Biochemist: A glutamate sits on one of the exposed strands of our target, a DUF4440 domain-containing protein from Halomonas. Here are the sequences.

Target: MSPRASESRRPLFRLFSLRSDNADELFFVNDTDETLAHVAAFTGGFITADDDALSLEGANLVYHDVCPGEGVKVEAFDGYYDLDYVFQLSFEVACGQGTWRILTRAQKGSIAAQELLWDDGSPGRHVNASLRSG

Starting minibinder: MLREEVERRAARQGARPREIRTPDATFLAFEDPEDGPRLFYLRPDRLAFRLPRGASLEEVERLAERLGAALAARR

Co-folded model of the target and the binder:
Amino acid sequence: MSPRASESRRPLFRLFSLRSDNADELFFVNDTDETLAHVAAFTGGFITADDDALSLEGANLVYHDVCPGEGVKVEAFDGYYDLDYVFQLSFEVACGQGTWRILTRAQKGSIAAQELLWDDGSPGRHVNASLRSG
Amino acid sequence: MLREEVERRAARQGARPREIRTPDATFLAFEDPEDGPRLFYLRPDRLAFRLPRGASLEEVERLAERLGAALAARR
């Protein structure tokens, strides 16, 4: 029996997965107390952190004014069992402190529910996250 | 608290919320003319969900059923 320390941190952003027999839907959830100016989701791309500009060109979906506690659908995965496709998601999340750029690890078949960012500023497990101030 | 807040949000956008009852939960839904359908879970934890523009009423109702079951299983 090992104690878990996960309850000392609270999530700011997370992925919520809603599964059924033939569909798997993924939502980005705003767990903060503020409205996010936008949440942009990119499938298959990498956020380049070196120079620049995360371009909203090529975003799969962009949502504006994502309210506290609101989840927005960012991806759907085929529920058939023969999925060999590898998925990776990137997000641009604009909030009052600036813009977070978040990259999940690559995963086969679908992207699982997971934390993206914690309230102490640390990313979720195997997640890259960086904040650009304004 | 939640129902009244959802009704205020819908009224600001000229929409009337629709109640969707599922075996496990009740939701309010309304069409946001700019952002697509929004679905609000009537529980203390204030969960809301948004689908892309163009999602049909049938898709919203199916989401509500699946969400209700998934959220009830967490209790």
């Amino acid at each position: 029996m090992s104690p878990r320390a996960s309850e000392s941190r609270r999530p700011l952003f997370r992925l919520f997965s809603l599964r059924s027999d033939n569909a798997d839907e993924l939502f980005f959830v705003n767990d903060t107390d503020e409205t996010l100016a936008h949440v942009a989701a990119f499938t298959g791309g990498f956020i380049t952190a070196d120079d620049d500009a995360l371009s909203l060109e090529g975003a799969n979906l962009v949502y504006h004014d994502v309210c506290p506690g609101e989840g927005v659908k960012v991806e759907a995965f085929d529920g058939y069992y023969d999925l060999d496709y590898v998925f990776q998601l990137s997000f641009e999340v604009a909030c009052g402190q600036g813009t977070w750029r978040i990259l999940t690890r690559a995963q086969k078949g679908s992207i699982a529910a997971q934390e993206l960012l914690w309230d102490d500023g640390s990313p979720g497990r195997h997640v890259n996250a960086s904040l650009r101030s304004g | 608290m939640l129902r009244e807040e959802v009704e205020r949000r819908a009224a600001r956008q000229g929409a009337r919320p629709r109640e969707i009852r599922t075996p496990d939960a009740t939701f309010l839904a309304f069409e946001d003319p700019e952002d697509g359908p929004r679905l609000f879970y009537l529980r203390p934890d204030r969960l809301a969900f948004r689908l892309p523009r163009g999602a049909s009423l049938e898709e919203v109702e199916r989401l509500a059923e699946r969400l209700g079951a998934a959220l009830a299983a967490r209790r």

How does the binder meet that glutamate?

Structural biologist: It is the target's E70, and the binder's R38 and R50 both form salt bridges with it. The binder's fourth strand pairs with the target's backbone around G71, while its second helix lies against the target's F16, L18 and F27. Every structure and outcome here is a computed estimate, not a measurement.

Biochemist: In the first trial, do F49S and R50W together enhance predicted affinity over the starting design?

Structural biologist: No, they diminish it, and the model finds no reliable pose. Both sit on the fourth strand, where F49 touched the target's F16, F27 and G71, and R50 bridged to E70. Losing either ring or charge could be responsible.

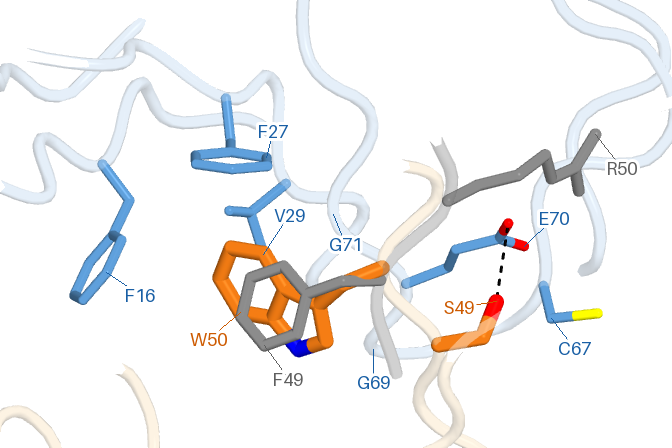
F49S and R50W near the target's F16, F27, E70 and G71, with old side chains gray, new ones orange and target residues blue. In every panel, a dashed line is a polar contact in that particular model; the text goes by what most predictions agree on, which may be fewer bonds.

Biochemist: Does R38K with R50K improve predicted binding?

Structural biologist: No, it is a large regression, with the pose uncertain. Both arginines, on the third and fourth strands, reached the target's E70. Lysine keeps the charge but is shorter and offers fewer hydrogen bonds, so charge alone seems insufficient.

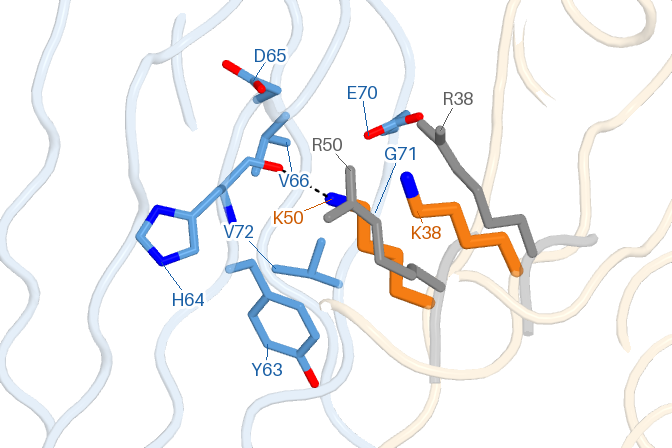
R38K and R50K beside the target's Y63, H64, D65 and E70.

Biochemist: Would moving to F49H with L67V improve our hit?

Structural biologist: No, it is a predicted setback, again without a dependable pose. Histidine is more polar than F49, and valine is shorter than the second helix's L67, which touched the target's F16 and L18. Either could weaken the hydrophobic contact.

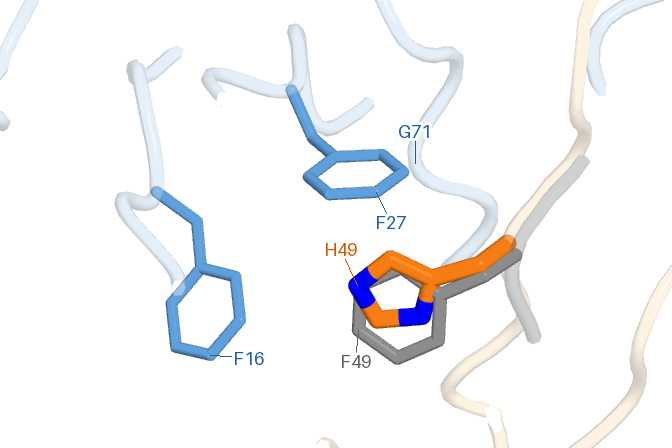
F49H by the target's F16, F27 and G71.

Biochemist: Does A70F enhance modelled affinity?

Structural biologist: Yes, it does. The binder's A70, on the second helix, only grazed the target's L18. Phenylalanine rests against both F16 and L18, probably burying more nonpolar surface, and the binder's R50 also gains packing against E70. This variant becomes the current lead.

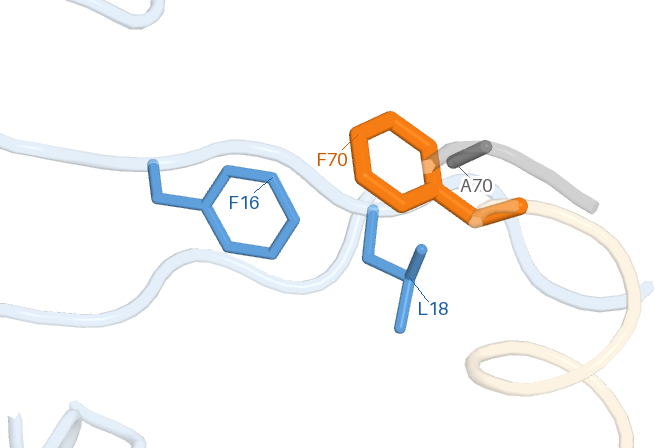
A70F next to the target's F16 and L18.

Biochemist: Is L63P an improvement in predicted binding?

Structural biologist: No, a severe regression, and the binder cannot be placed with confidence. Its L63 leaned on the target's F27 from the second helix. Proline removes that side chain and a backbone hydrogen bond donor, probably distorting the helix.

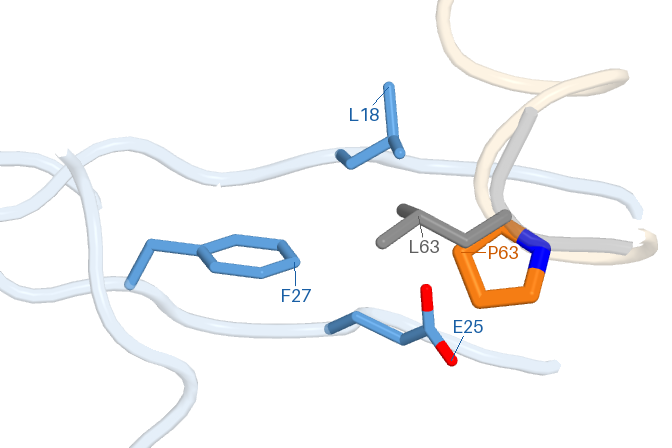
L63P near the target's L18, E25 and F27.

Biochemist: Would F49N give us a better hit than the current lead?

Structural biologist: No, the prediction is a major setback, with no trustworthy pose. This swap isolates the binder's F49. A small polar amide presumably cannot replace a ring nestled against the target's F16 and F27, which fits the serine and histidine trials too.

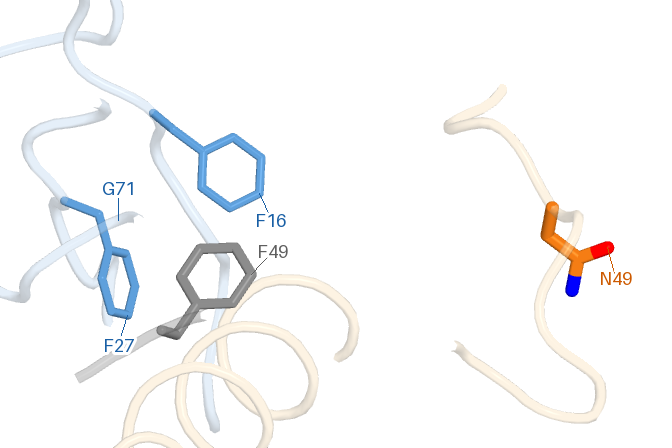
F49N, overlaid on the earlier design's pose, by the target's F16, F27 and G71.

Biochemist: Do D35E and R43G enhance expected affinity?

Structural biologist: Yes, greatly. On the third strand, D35 hydrogen-bonded to the backbone and side chain of the target's H64. E35 keeps both bonds and loses a contact with the target's Y63. Loop position 43 has no steady target contact either way. The contacts don't explain the gain, and neither swap can claim it alone. Both join the current lead.

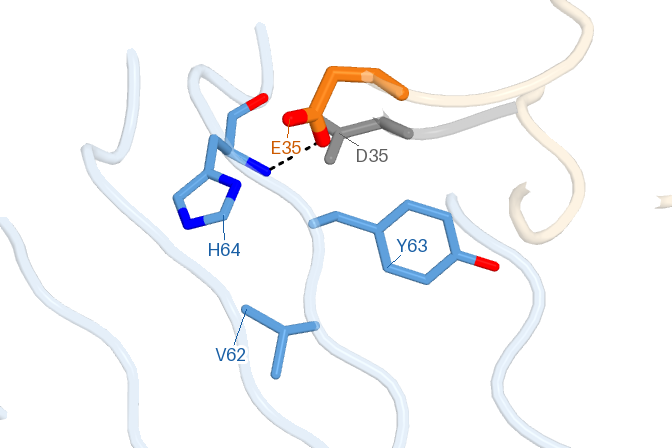
D35E beside the target's V62, Y63 and H64.

Biochemist: Does E35Q improve computed binding?

Structural biologist: No, it is neither better nor worse. Glutamine still touches the target's H64 and bonds to its backbone, but loses the bond to its side chain. That bond and the negative charge both appear dispensable. The current lead keeps E35.

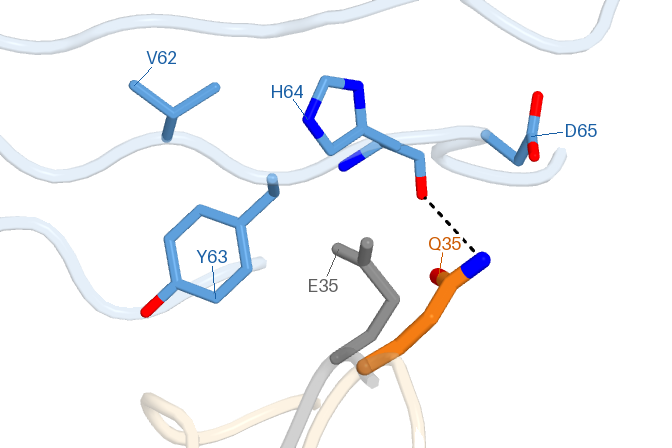
E35Q beside the target's Y63, H64 and D65.

Biochemist: Would taking R50K with E59L improve our hit?

Structural biologist: No, it is a large predicted setback. K50 keeps the packing and the hydrogen bonds to the target's backbone, but loses the E70 salt bridge. On the second helix, E59 just brushed the target's K73, and leucine makes no lasting contact. I suspect the missing bridge, though the swaps aren't separated.

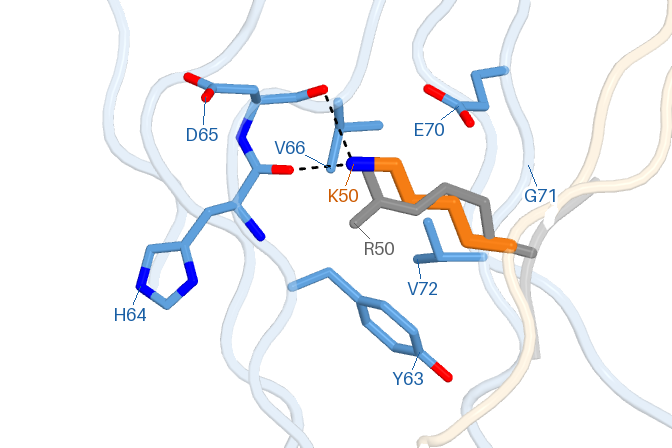
R50K among the target's Y63, H64, D65, E70 and V72.

Biochemist: Does R66E enhance predicted affinity over the current lead?

Structural biologist: No, it is comparable. The binder's R66, on the second helix, hydrogen-bonded to the target's S20 and paired with E25. Glutamate keeps a bond to S20 and touches L18, but puts like charge near E25. Perhaps these effects offset, or that salt bridge contributes little. R66 stays.

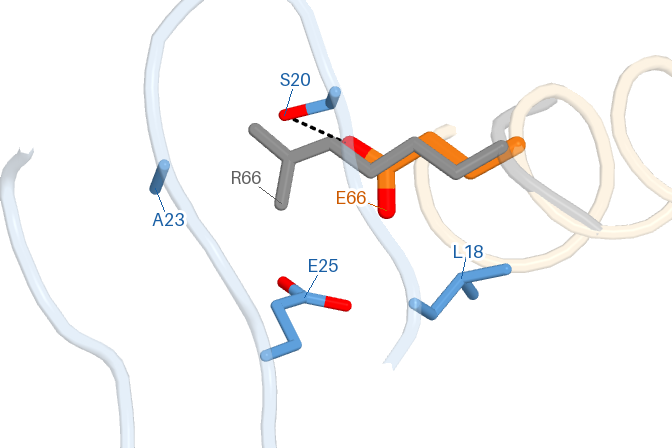
R66E near the target's L18, S20 and E25.

Biochemist: Does E35R with F70I represent an improvement in modelled binding?

Structural biologist: No, a steep regression, and the docking becomes uncertain. Arginine reverses the charge beside the target's H64, while isoleucine removes the ring that covered F16 and L18. Either might be costly.

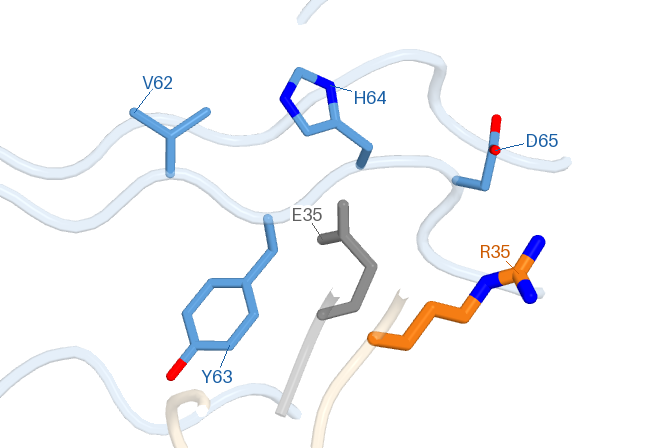
E35R by the target's Y63, H64 and D65.

Biochemist: Would trading the current lead for L51Y improve our hit?

Structural biologist: No, it is a lateral change in the prediction. L51, on the fourth strand, lay against the target's K73. Tyrosine keeps that contact, reaches E25 and F27, and hydrogen-bonds to E25. There seems to be room for it, but the extra contacts bring no clear gain, so L51 stays.

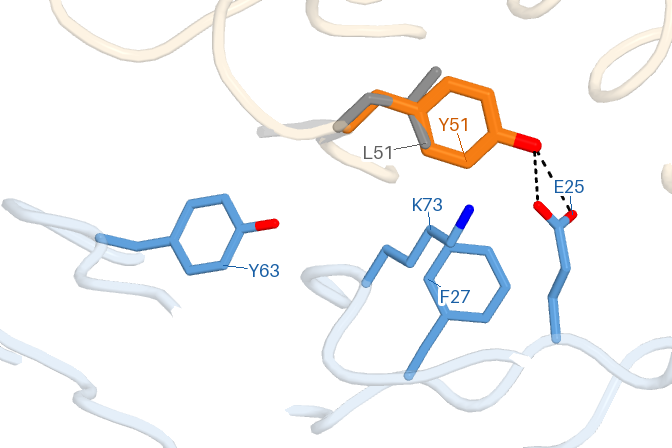
L51Y among the target's E25, F27 and K73.

Biochemist: Do L51V and F70L enhance computed affinity?

Structural biologist: No, they diminish it sharply. V51 still touches the target's K73, while the binder's L70 keeps F16 but loses L18. Thinner coverage of that hydrophobic patch is a plausible cause, though the smaller valine may contribute.

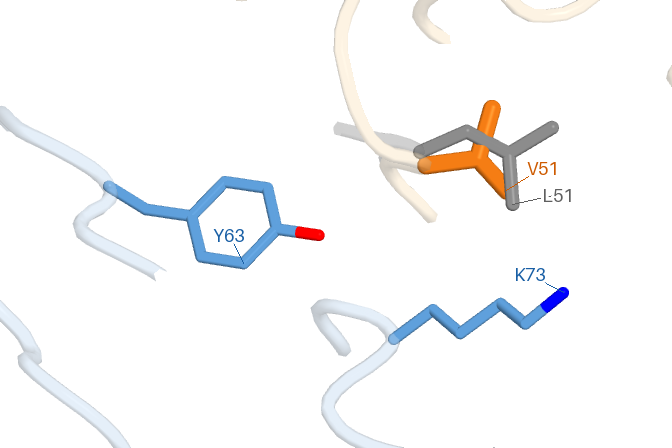
L51V near the target's Y63 and K73.

Biochemist: Do Q13V and L47I improve predicted binding?

Structural biologist: Yes, that is an improvement. Position 13 is on the binder's first helix and 47 on its fourth strand, and neither steadily touches the target before or after. Isoleucine suits strands, so the fold may benefit, but the contacts offer no explanation and the swaps aren't tested apart. Both enter the current lead.

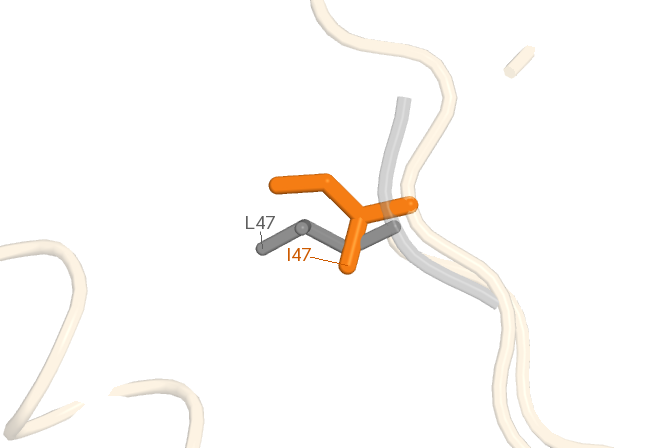
L47I, with no target residue close enough to be drawn.

Biochemist: Would adopting A48L with E59G improve our hit?

Structural biologist: No, the model predicts a big setback. Position 48, on the fourth strand, keeps its backbone bond to the target's G71, and leucine adds contact with E70. Position 59 stays clear of the target. Leucine might crowd E70, or glycine might loosen the second helix, but the contacts don't settle it.

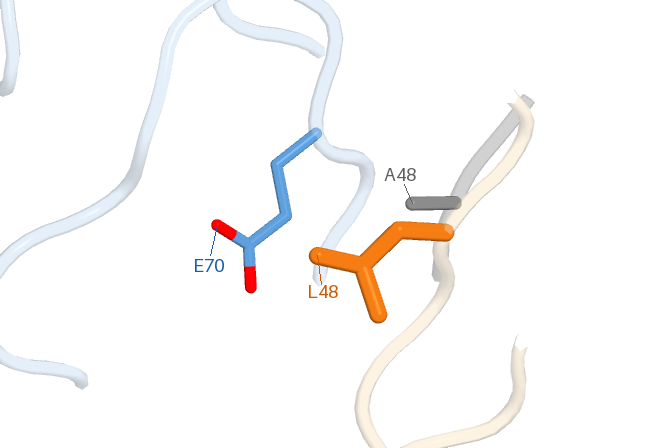
A48L beside the target's E70.

Biochemist: Does L51G enhance expected affinity?

Structural biologist: No, it is greatly diminished. Glycine gives up the contact with the target's K73 and only skims Y63. The binder's A48 gains contact with E70, and its L67 with F16, evidently without compensating. Since tyrosine is tolerated, this position probably needs bulk, both to cover K73 and to steady the strand.

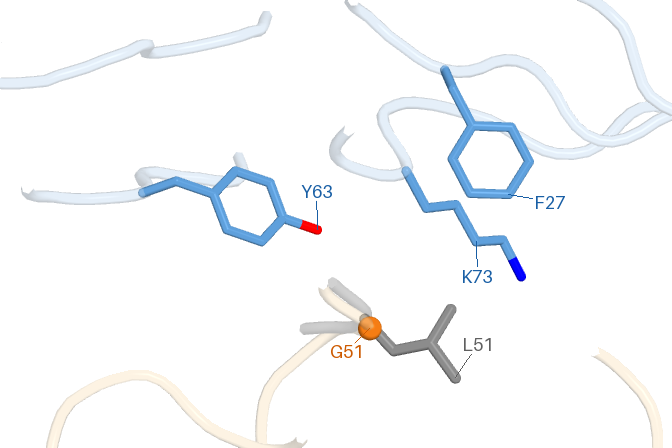
L51G near the target's F27, Y63 and K73.

Biochemist: Is R50A with L63Y an improvement in predicted binding?

Structural biologist: No, a heavy regression, with no convincing pose. Alanine cannot reproduce R50's bridge to the target's E70, its bonds to the H64 and D65 backbone, or its packing against Y63 and V72. Tyrosine at the binder's position 63 may also be too large beside F27.

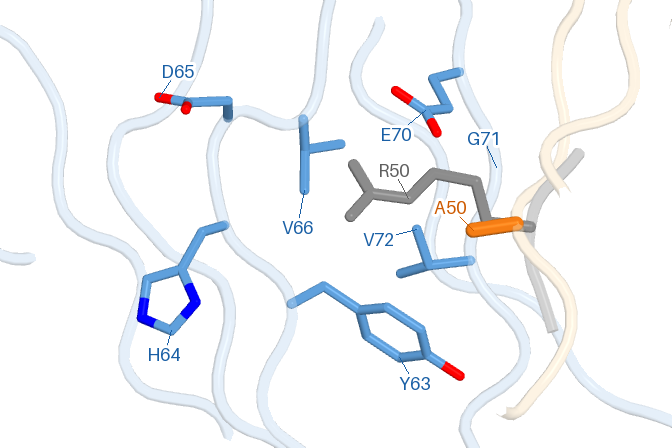
R50A among the target's Y63, H64, D65, E70 and V72.

Biochemist: Would replacing the current lead with R38L improve our hit?

Structural biologist: No, it is a predicted setback. Leucine loses the salt bridge and hardly reaches the target's E70. The binder's R9 forms a bridge there instead, but apparently doesn't make up for R38.

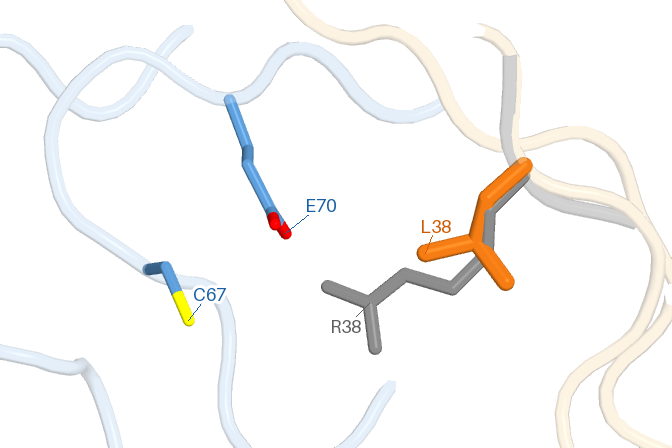
R38L near the target's C67 and E70.

Biochemist: Which design is best overall?

Structural biologist: The one carrying A70F, D35E, R43G, Q13V and L47I. It is predicted to bind far better than the start, with a confidently modelled interface.

Final design: MLREEVERRAARVGARPREIRTPDATFLAFEDPEEGPRLFYLGPDRIAFRLPRGASLEEVERLAERLGAFLAARR

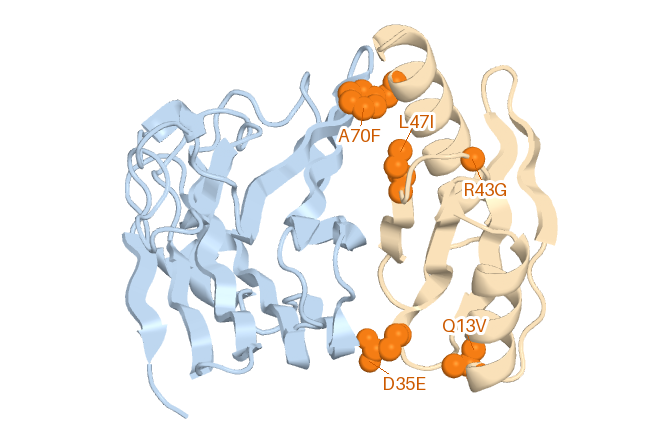
The whole final complex, with the target pale blue, the binder pale orange and the side chains that differ from the start as orange spheres.

Biochemist: So what does this target want from a binder?

Structural biologist: The predictions favor a strand that pairs, through binder positions 48 and 50, with the target's G71 and K73 backbone. They favor arginines at 38 and 50 around the target's E70, although R50 is never changed alone. The target's F16, L18 and F27 are best served by phenylalanines at binder positions 49 and 70, with leucines at 63 and 67 alongside. Position 51 suits leucine or tyrosine against the target's K73, and 35 takes glutamate or glutamine beside H64. Position 66 accepts either charge.

The predictions disfavor polar residues at 49, glycine at 51, proline at 63 and leucine at 38. Variants with lysine at 50 or an aliphatic replacement for the ring at 70 also fare poorly, though always with a second swap.